# Recognising an Acidic, Tyrosine-Rich Face on a Knr4/Smi1-like Domain

The target is a Knr4/Smi1-like domain-containing protein from Flavobacterium, and the chain used here may be only one domain of it. The chosen site sets a mixed chemical problem. Tyrosines and phenylalanines (Y101, Y104, Y142, Y146, Y153, F157) offer broad aromatic surface, while acids (D19, D66, E82, E86, E99) lie among them. A binder must cover the rings without leaving the charges unanswered. No binding has been measured here: the structures and the outcomes alike are computed.

Target sequence: MEIEYLQKLKDNPERYPKDREFRFGIKGISIDEIQDLEKLYNNGNHFPKCLRELLFLSGEYSYTFDYGISDSQKEMQEMFREYLEEKGRVIFKPYYIIEVYDGYQFFFVYLDEGDDPQIYEAHPGSSSGAWIRSLGRTIKEYVEFYIDNMKKYGDNFN

The starting binder is a small protein of 86 residues whose three helices are joined by loops. Helix 1 supplies most of the modelled contacts, helix 2 faces the acids E82 and E86, and the start of helix 3 lies near D19 and F157. This design is the first template, and each candidate is compared with the template current at that point.

Starting binder sequence: MKKELNEDELQVRFKVRKSIINSFLKELDKLLRAMGYSKEERKELYEEFRERAEKKLLPHLGLNRSEMVEVVEKIYKEYVAEVFGR

Structure prediction before any mutation:
């Protein structure tokens, strides 16, 4: 797959700083597996190009997005779509969950907002009326922010 | 001492904290599956563990990574002992 958006992720396959958790690099999923997800969640239309790149580079495991306790992208989608249903919440447009924090929140993108979509944060169990908010970054911006700031501030944690 | 942290550093700190809690949730998940807990039983236990870890870490924004790990690890061990002592 030709990389257009996530070159910095491709060039930084290992987490910084390297510590006992540095074995959490990145590993992607196959194009066939991406196409299966597109069938399930986007009616067979391609995902935004940046999302396809994210999955191709790091859809199996990633240090930039946390997939929680799920064993696969499909399981993560099913678990958190079920969680939404349990909380009586609905997202009315095609969407894809890109990070989860089990039992609490997830990040997602809408599938019709261009090739590098903005990330939204959902809190389905929130008692406030505003349970979705913009993260203020696209996928590319978030990945680059995380890589740059883990290099800058991550050593303060070791 | 409370130092003023800029927004970018705070975001990194919260991301690191969530990552640590998720690492122990993965360990808890492996353990509960091995002990034969159902999907529904595991969901409740994950949520309970996460809430305890979050509450313990909430007042301590200045901890370094090793200190966060120590806090969450202590809670994890106590929680596992509690669950299997029920």
């Amino acid at each position: 797959m030709e990389i257009e958006y996530l070159q910095k992720l491709k060039d930084n396959p290992e987490r910084y700083p390297k510590d006992r958790e540095f074995r959490f690099g990145i590993k992607g999923i196959s194009i066939d597996e991406i196409q299966d997800l597109e069938k399930l969640y986007n009616n067979g239309n391609h995902f935004p190009k940046c999302l396809r790149e994210l999955l191709f580079l790091s859809g199996e495991y990633s240090y930039t997005f946390d997939y929680g306790i799920s064993d696969s992208q499909k399981e993560m989608q099913e678990m958190f779509r079920e969680y939404l249903e349990e909380k009586g919440r609905v997202i009315f447009k095609p969407y894809y969950i890109i990070e989860v924090y089990d039992g609490y929140q997830f990040f997602f993108v809408y599938l019709d907002e261009g090739d590098d979509p903005q990330i939204y944060e959902a809190h389905p169990g929130s008692s406030s009326g505003a349970w979705i908010r913009s993260l203020g970054r696209t996928i590319k911006e978030y990945v680059e922010f995380y890589i740059d700031n883990m290099k800058k501030y991550g050593d303060n944690f070791n | 001492m409370k130092k003023e942290l800029n927004e970018d550093e705070l975001q990194v700190r919260f991301k690191v904290r969530k990552s640590i809690i998720n690492s122990f949730l993965k360990e808890l998940d492996k353990l509960l599956r091995a002990m034969g807990y159902s999907k529904e039983e595991r969901k409740e236990l994950y949520e309970e563990f996460r809430e305890r870890a979050e509450k313990k870490l909430l007042p301590h924004l200045g901890l370094n990574r090793s200190e966060m790990v120590e806090v969450v690890e202590k809670i994890y061990k106590e929680y596992v002992a509690e669950v299997f002592g029920r």

## 1. N6→D + E9→D + K43→E + Y46→F

Under N6→D + E9→D + K43→E + Y46→F, the predicted affinity of this binder moves sharply downward, and the template is kept. In the template, N6, in the loop before helix 1, hydrogen-bonds to target Y153, and E9 on helix 1 packs against the same tyrosine. On helix 2, K43 forms salt bridges with target E82 and E86, and Y46 rests on I69. The candidate yields no reliable model of the complex, so its new contacts cannot be read. K43→E places an acid opposite two acids, which probably hurts, but four substitutions arrive together and none can be blamed alone.

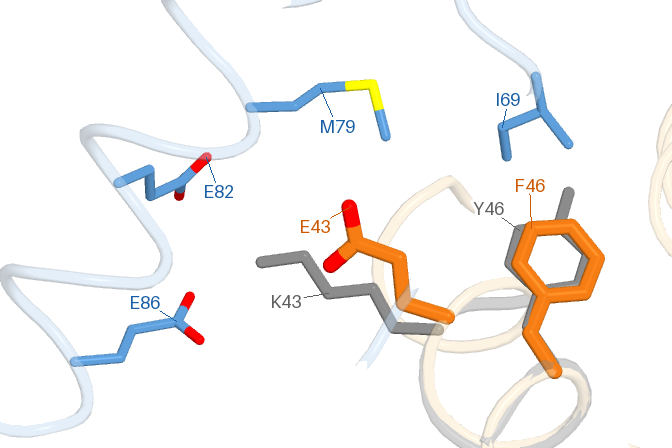
K43→E and Y46→F laid onto the earlier design's pose, with the old side chains in gray, the new ones in orange and target residues I69, M79, E82 and E86 in blue. The close-ups each come from a single predicted structure, whose polar contacts are dashed; the text follows the consensus of the predictions, so the two can differ.

## 2. E9→S

E9→S leaves the template a much weaker binder, by prediction, and is not carried forward. E9 sits near the start of helix 1, where its side chain packs against target Y153. The serine version gives no dependable pose, so the loss cannot be traced contact by contact. A likely reason is size: serine is much shorter than glutamate and has less to lay against a tyrosine ring. Here the substitution stands alone, so the predicted loss belongs to position 9.

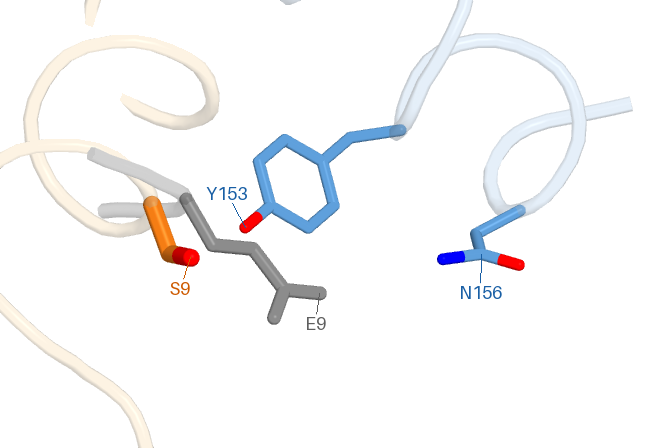
E9→S laid onto the earlier design's pose, near target residues Y153 and N156.

## 3. K18→E

Variant K18→E behaves, in the prediction, as a compromised binder, and the template stays. K18 lies on helix 1 and packs against target Y101. With glutamate there, the complex is no longer modelled with confidence, and the new contacts remain unknown. The substitution swaps a positive charge for a negative one on a target rich in acids, so repulsion is a reasonable inference.

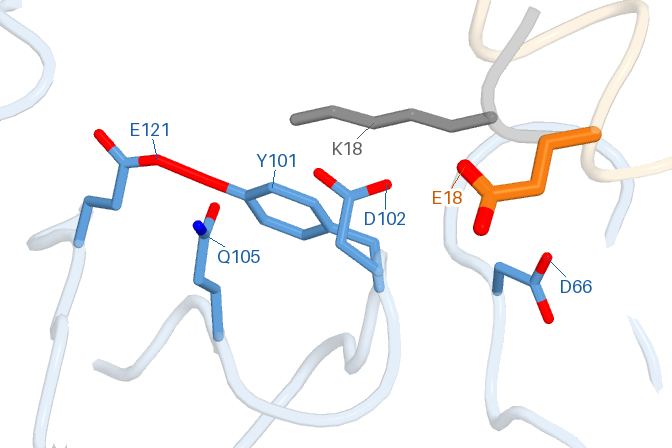
K18→E on helix 1, with target residues D66, Y101, D102, Q105 and E121.

## 4. K18→Q

The K18→Q variant is predicted to bind the target less avidly than the template, which again stands. Glutamine is polar and fairly long, but it carries no charge. As with glutamate, no trustworthy pose emerges to show what replaces the packing on target Y101. Both substitutions remove the lysine's positive charge, which suggests that the charge itself matters here, beyond the mere avoidance of an acid.

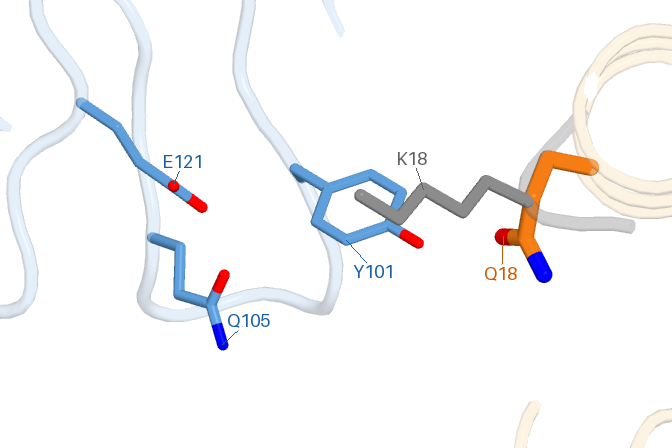
K18→Q on helix 1, with target residues Y101, Q105 and E121.

## 5. E9→G + I21→L + K26→R + E47→I

Here E9→G + I21→L + K26→R + E47→I lowers predicted binding by a wide margin, and the template is unchanged. Three of the replaced residues are on helix 1: E9 packs on target Y153, I21 on Y101 and K26 on I69. The fourth, E47 on helix 2, only grazes G103. The model of the candidate is too uncertain to list new contacts. Glycine removes the whole side chain at position 9, a plausible source of loss, though the other three substitutions may contribute.

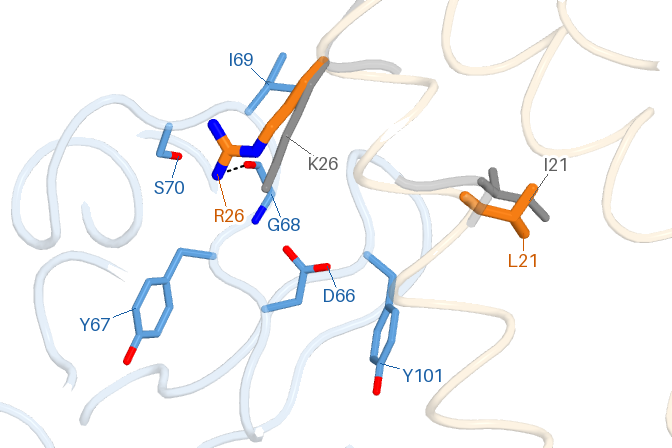
K26→R and I21→L on helix 1, with target residues D66, Y67, G68, I69, S70 and Y101.

## 6. K15→L + S19→T + E47→A + S66→G

Checked in silico, K15→L + S19→T + E47→A + S66→G looks like a binder downgrade, so the template holds. K15, on helix 1, does several jobs in the template: it forms a salt bridge with target E99, hydrogen-bonds to Y142 and to the backbone of T64, and packs on Y142 and Y146. Leucine keeps only the packing on Y146. Binder K18 picks up a salt bridge with E99, but the one between K39 and E82 disappears. Positions 19, 47 and 66 make at most slight contact before and after. The likeliest reason is that leucine cannot replace lysine's polar contacts, although the set is not separated.

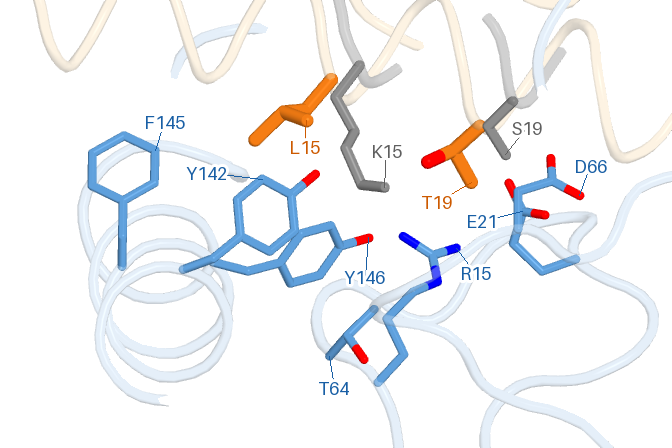
K15→L and S19→T on helix 1, with target residues R15, E21, T64, D66, Y142, F145 and Y146.

## 7. E73→R

Under E73→R, the predicted affinity of this binder moves strongly upward, and the variant becomes the new template. Residue 73 is on helix 3 and has no steady target contact as either glutamate or arginine. Elsewhere, binder V12 gains packing on target Y146 and R65 gains packing on N158, while R65 no longer sits close to the like-charged R15. These small shifts do not account for so large an effect. Replacing an acid with a base may suit an acidic target at longer range, but that is only an inference.

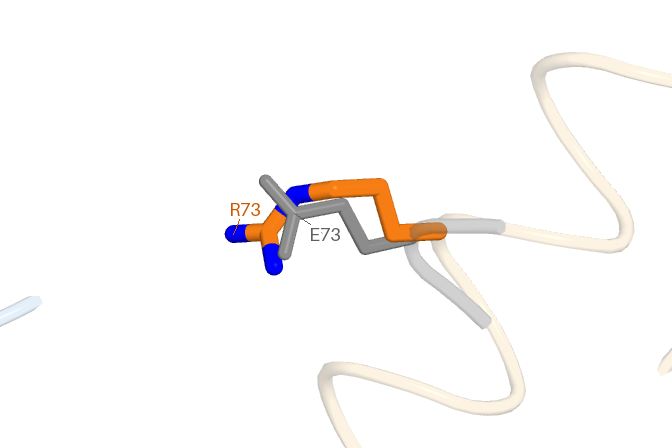
E73→R on helix 3, where no target residue is close enough to be drawn.

## 8. L25→V

L25→V leaves the template a far weaker binder, according to the prediction, and is dropped. L25 sits on helix 1 and lightly touches target I69 and D102; valine keeps only the touch on I69. Losses also appear at a distance: Q11 gives up its hydrogen bond to target R137, V12 its packing on Y146 and I21 its packing on Y101. Valine is smaller than leucine, so a less well-filled space around position 25 may be involved, but the direct contacts alone are too slight to explain the size of the drop.

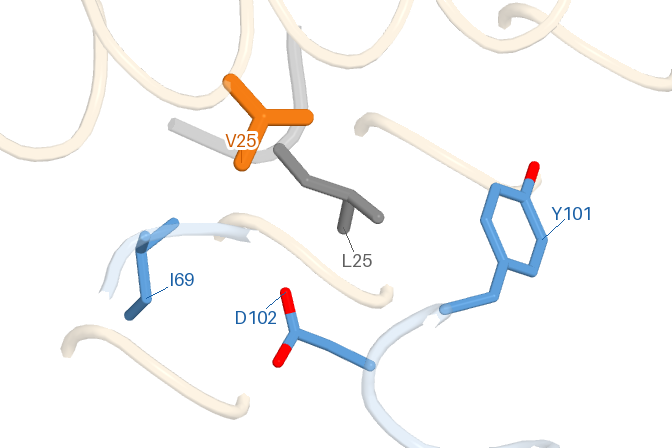
L25→V on helix 1, with target residues I69, Y101 and D102.

## 9. N6→P + N22→R + K26→R + N64→K

Variant N6→P + N22→R + K26→R + N64→K behaves as a badly compromised binder in the prediction, and the template remains. Proline at position 6 keeps the packing on target Y153 but loses the hydrogen bond. On helix 1, N22 hydrogen-bonds to D66 and to the backbone of V100, and packs on D66 and Y101; arginine instead forms a salt bridge with D66 and hydrogen-bonds to the backbone of S62. R26 touches I69 and G68 more lightly than K26 did, and K64 packs on F157 as N64 does. The larger arginine at 22 may displace a compact polar contact, but this set cannot show which substitution is costly.

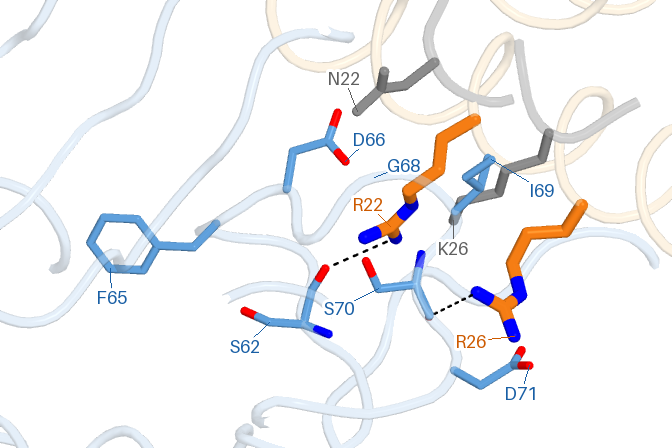
N22→R and K26→R on helix 1, with target residues S62, F65, D66, G68, I69, S70 and D71.

## 10. S19→N + S23→H + K43→R + R50→Y

The S19→N + S23→H + K43→R + R50→Y variant is predicted to bind the target more avidly than the template, and it replaces it. On helix 1, N19 gains a hydrogen bond to target D66 where serine made only slight contact, and H23 keeps the packing on F22. On helix 2, R43 retains the salt bridge with E86 and adds packing on Y83, while Y50 still covers Y101 and Y104. Binder E47 gains a hydrogen bond to Y83, but E54 and I21 lose their contacts with Y101. The additions plausibly outweigh the losses; the credit stays with the group.

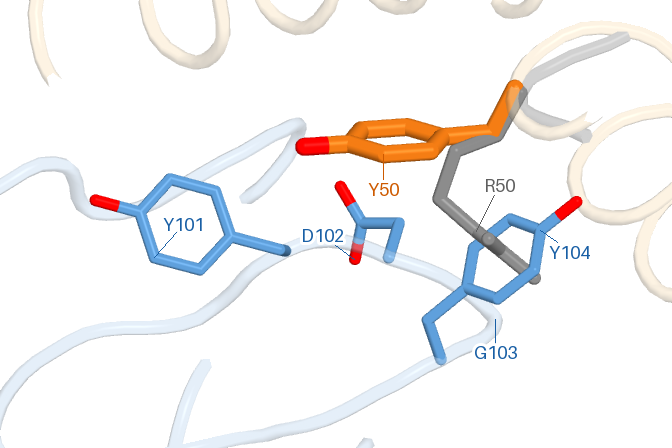
R50→Y on helix 2, with target residues Y101, D102, G103 and Y104.

## 11. V16→L

Here V16→L lowers predicted binding greatly, and the template is retained. V16, on helix 1, packs against target M150 and F157. Leucine loses both and only brushes target Y16 and F24. Nearby, binder E9 loses its packing on N156, Q11 its hydrogen bond to R137 and K15 its packing on Y142. Both side chains are greasy, so size is the probable difference: the longer leucine appears not to fit where valine does.

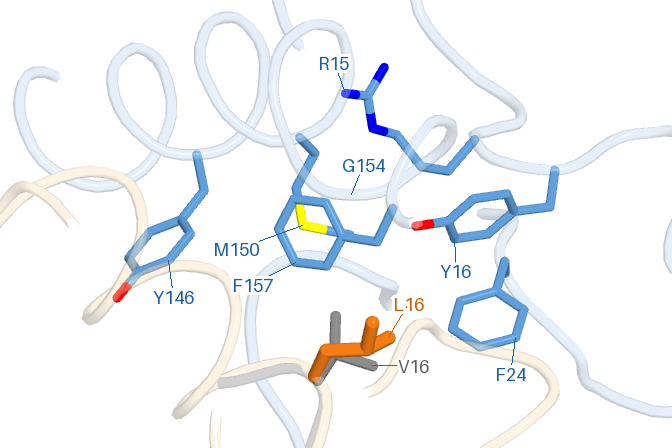
V16→L on helix 1, with target residues R15, Y16, F24, Y146, M150, G154 and F157.

## 12. N22→R

Checked in silico, N22→R looks like a severe binder downgrade, and the template is kept. The arginine gains a salt bridge with target D66 and a hydrogen bond to the backbone of S62, but gives up asparagine's packing on Y101 and its hydrogen bond to the backbone of V100. The whole pose shifts, and E9 loses its contacts with N156. An opposite charge is evidently not enough in the model; arginine's bulk is a likely reason. Tested alone, this substitution carries a predicted cost of its own.

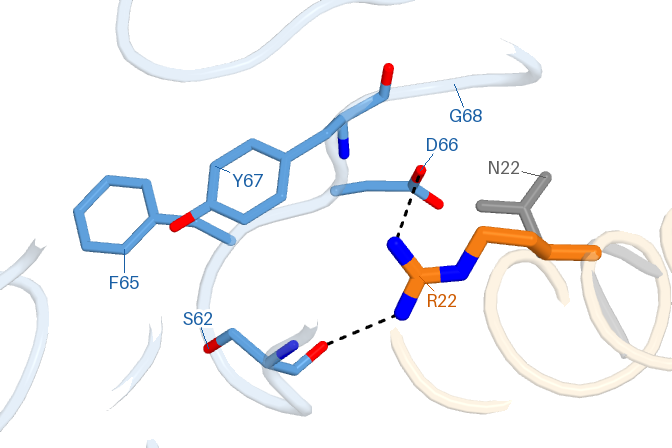
N22→R, with the old binder laid onto the new pose, near target residues S62, F65, D66, Y67 and G68.

## 13. R65→L

Under R65→L, the predicted affinity of this binder does not move appreciably, and the template is not replaced. R65, at the start of helix 3, forms salt bridges with target D19 and E21 but also lies close to the like-charged R15. Leucine loses the salt bridges and packs on P17 and D19. The hydrogen bond between the backbones of residue 65 and target F157 survives. The pose shifts, with contacts both won and lost along helix 1. Relief from R15 may offset the missing salt bridges.

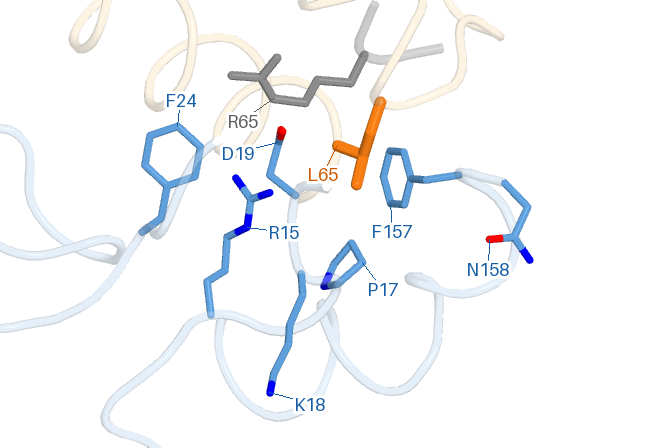
R65→L at the start of helix 3, with target residues R15, P17, K18, D19, F24, F157 and N158.

## 14. K18→F + N19→H + N22→M + E47→Q

K18→F + N19→H + N22→M + E47→Q leaves the template a much weaker binder, as predicted, and is set aside. F18 packs on target Y101 and D66, so aromatic contact is present. H19 packs on F24 and Y63 but loses the hydrogen bond to D66. M22 touches G68 and keeps none of asparagine's polar contacts, and Q47 loses its hydrogen bond to Y83. Y50 also leaves Y101 and Y104. Less polar side chains near D66 are a probable weakness, though the shares of the four cannot be separated.

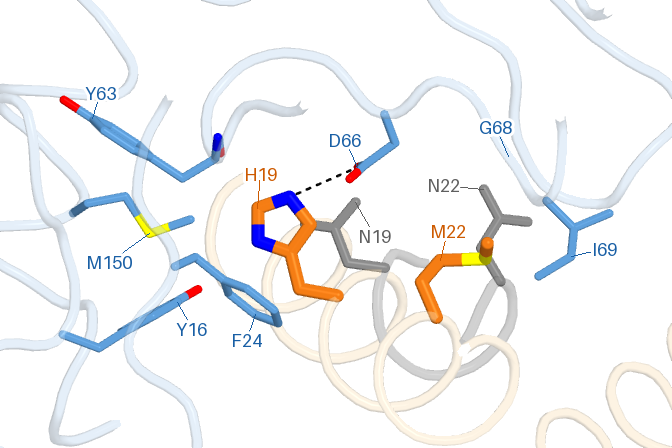
N22→M and N19→H on helix 1, with target residues Y16, F24, Y63, D66, G68, I69 and M150.

## 15. K15→L + N19→H + K39→Q + N64→V

Variant K15→L + N19→H + K39→Q + N64→V behaves as a heavily compromised binder in the prediction, and the template stands. L15 still packs on target Y142 and Y146 but loses the salt bridge with E99 and the hydrogen bonds to Y142 and the T64 backbone. H19 packs on D66 and Y146 and hydrogen-bonds to the T64 backbone, without asparagine's hydrogen bond to D66. On helix 2, Q39 loses the salt bridge with E82; V64, in the loop before helix 3, still packs on F157. The loss of two lysine charges facing acids is a likely cause, shared among substitutions that are not separated.

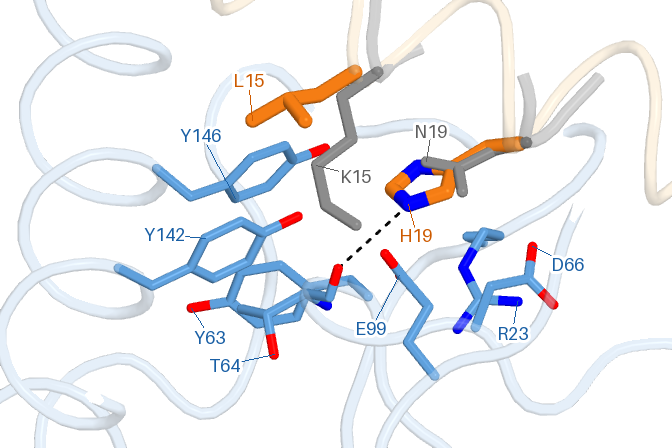
K15→L and N19→H on helix 1, with target residues R23, Y63, T64, D66, E99, Y142 and Y146.

## The final design

The best design overall is the template set by candidate 10, which also carries E73→R from candidate 7. It is predicted to bind far better than the starting binder, and its pose is modelled with confidence.

Final binder sequence: MKKELNEDELQVRFKVRKNIINHFLKELDKLLRAMGYSKEERRELYEEFYERAEKKLLPHLGLNRSEMVEVVRKIYKEYVAEVFGR

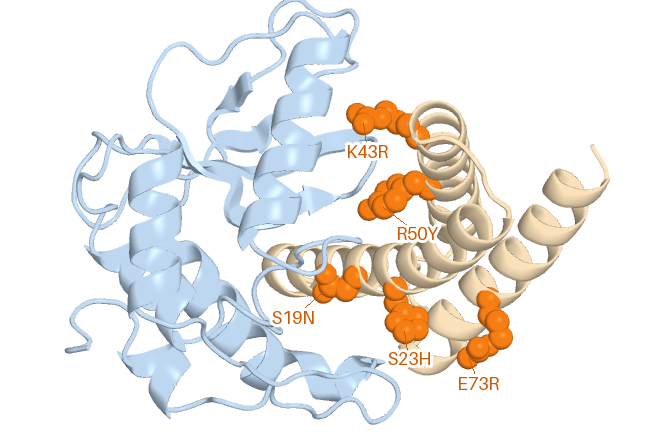
The whole final complex, with the target in pale blue, the binder in pale orange and the side chains that differ from the start as orange spheres.

## What this target wants from a binder

The predictions favor a helix 1 that combines close packing with well-placed polar groups. Position 9 wants a glutamate: serine alone is costly, and the sets containing aspartate or glycine also fall. Position 18 wants a lysine, since glutamate and glutamine each weaken the binder alone and phenylalanine appears only in a losing set. Position 22 favors asparagine, with arginine costly by itself despite its salt bridge with target D66. Valine at 16 and leucine at 25 are each preferred to the one close relative tried.

Other lessons are less certain. Lysine at 15 suits E99, Y142 and the T64 backbone, but leucine was tried there only within sets. Asparagine at 19, a base at 43 and tyrosine at 50 belong to a favorable group whose members were never separated. Arginine at 73 is strongly favored without a direct contact to explain it, whereas position 65 tolerates either arginine or leucine.

On this evidence, a designer would avoid stripping positive charge from the surface that faces the target's acids, shortening E9, or enlarging side chains in the tight places at 16 and 22. A new salt bridge is no guarantee of gain if it costs contacts already in place.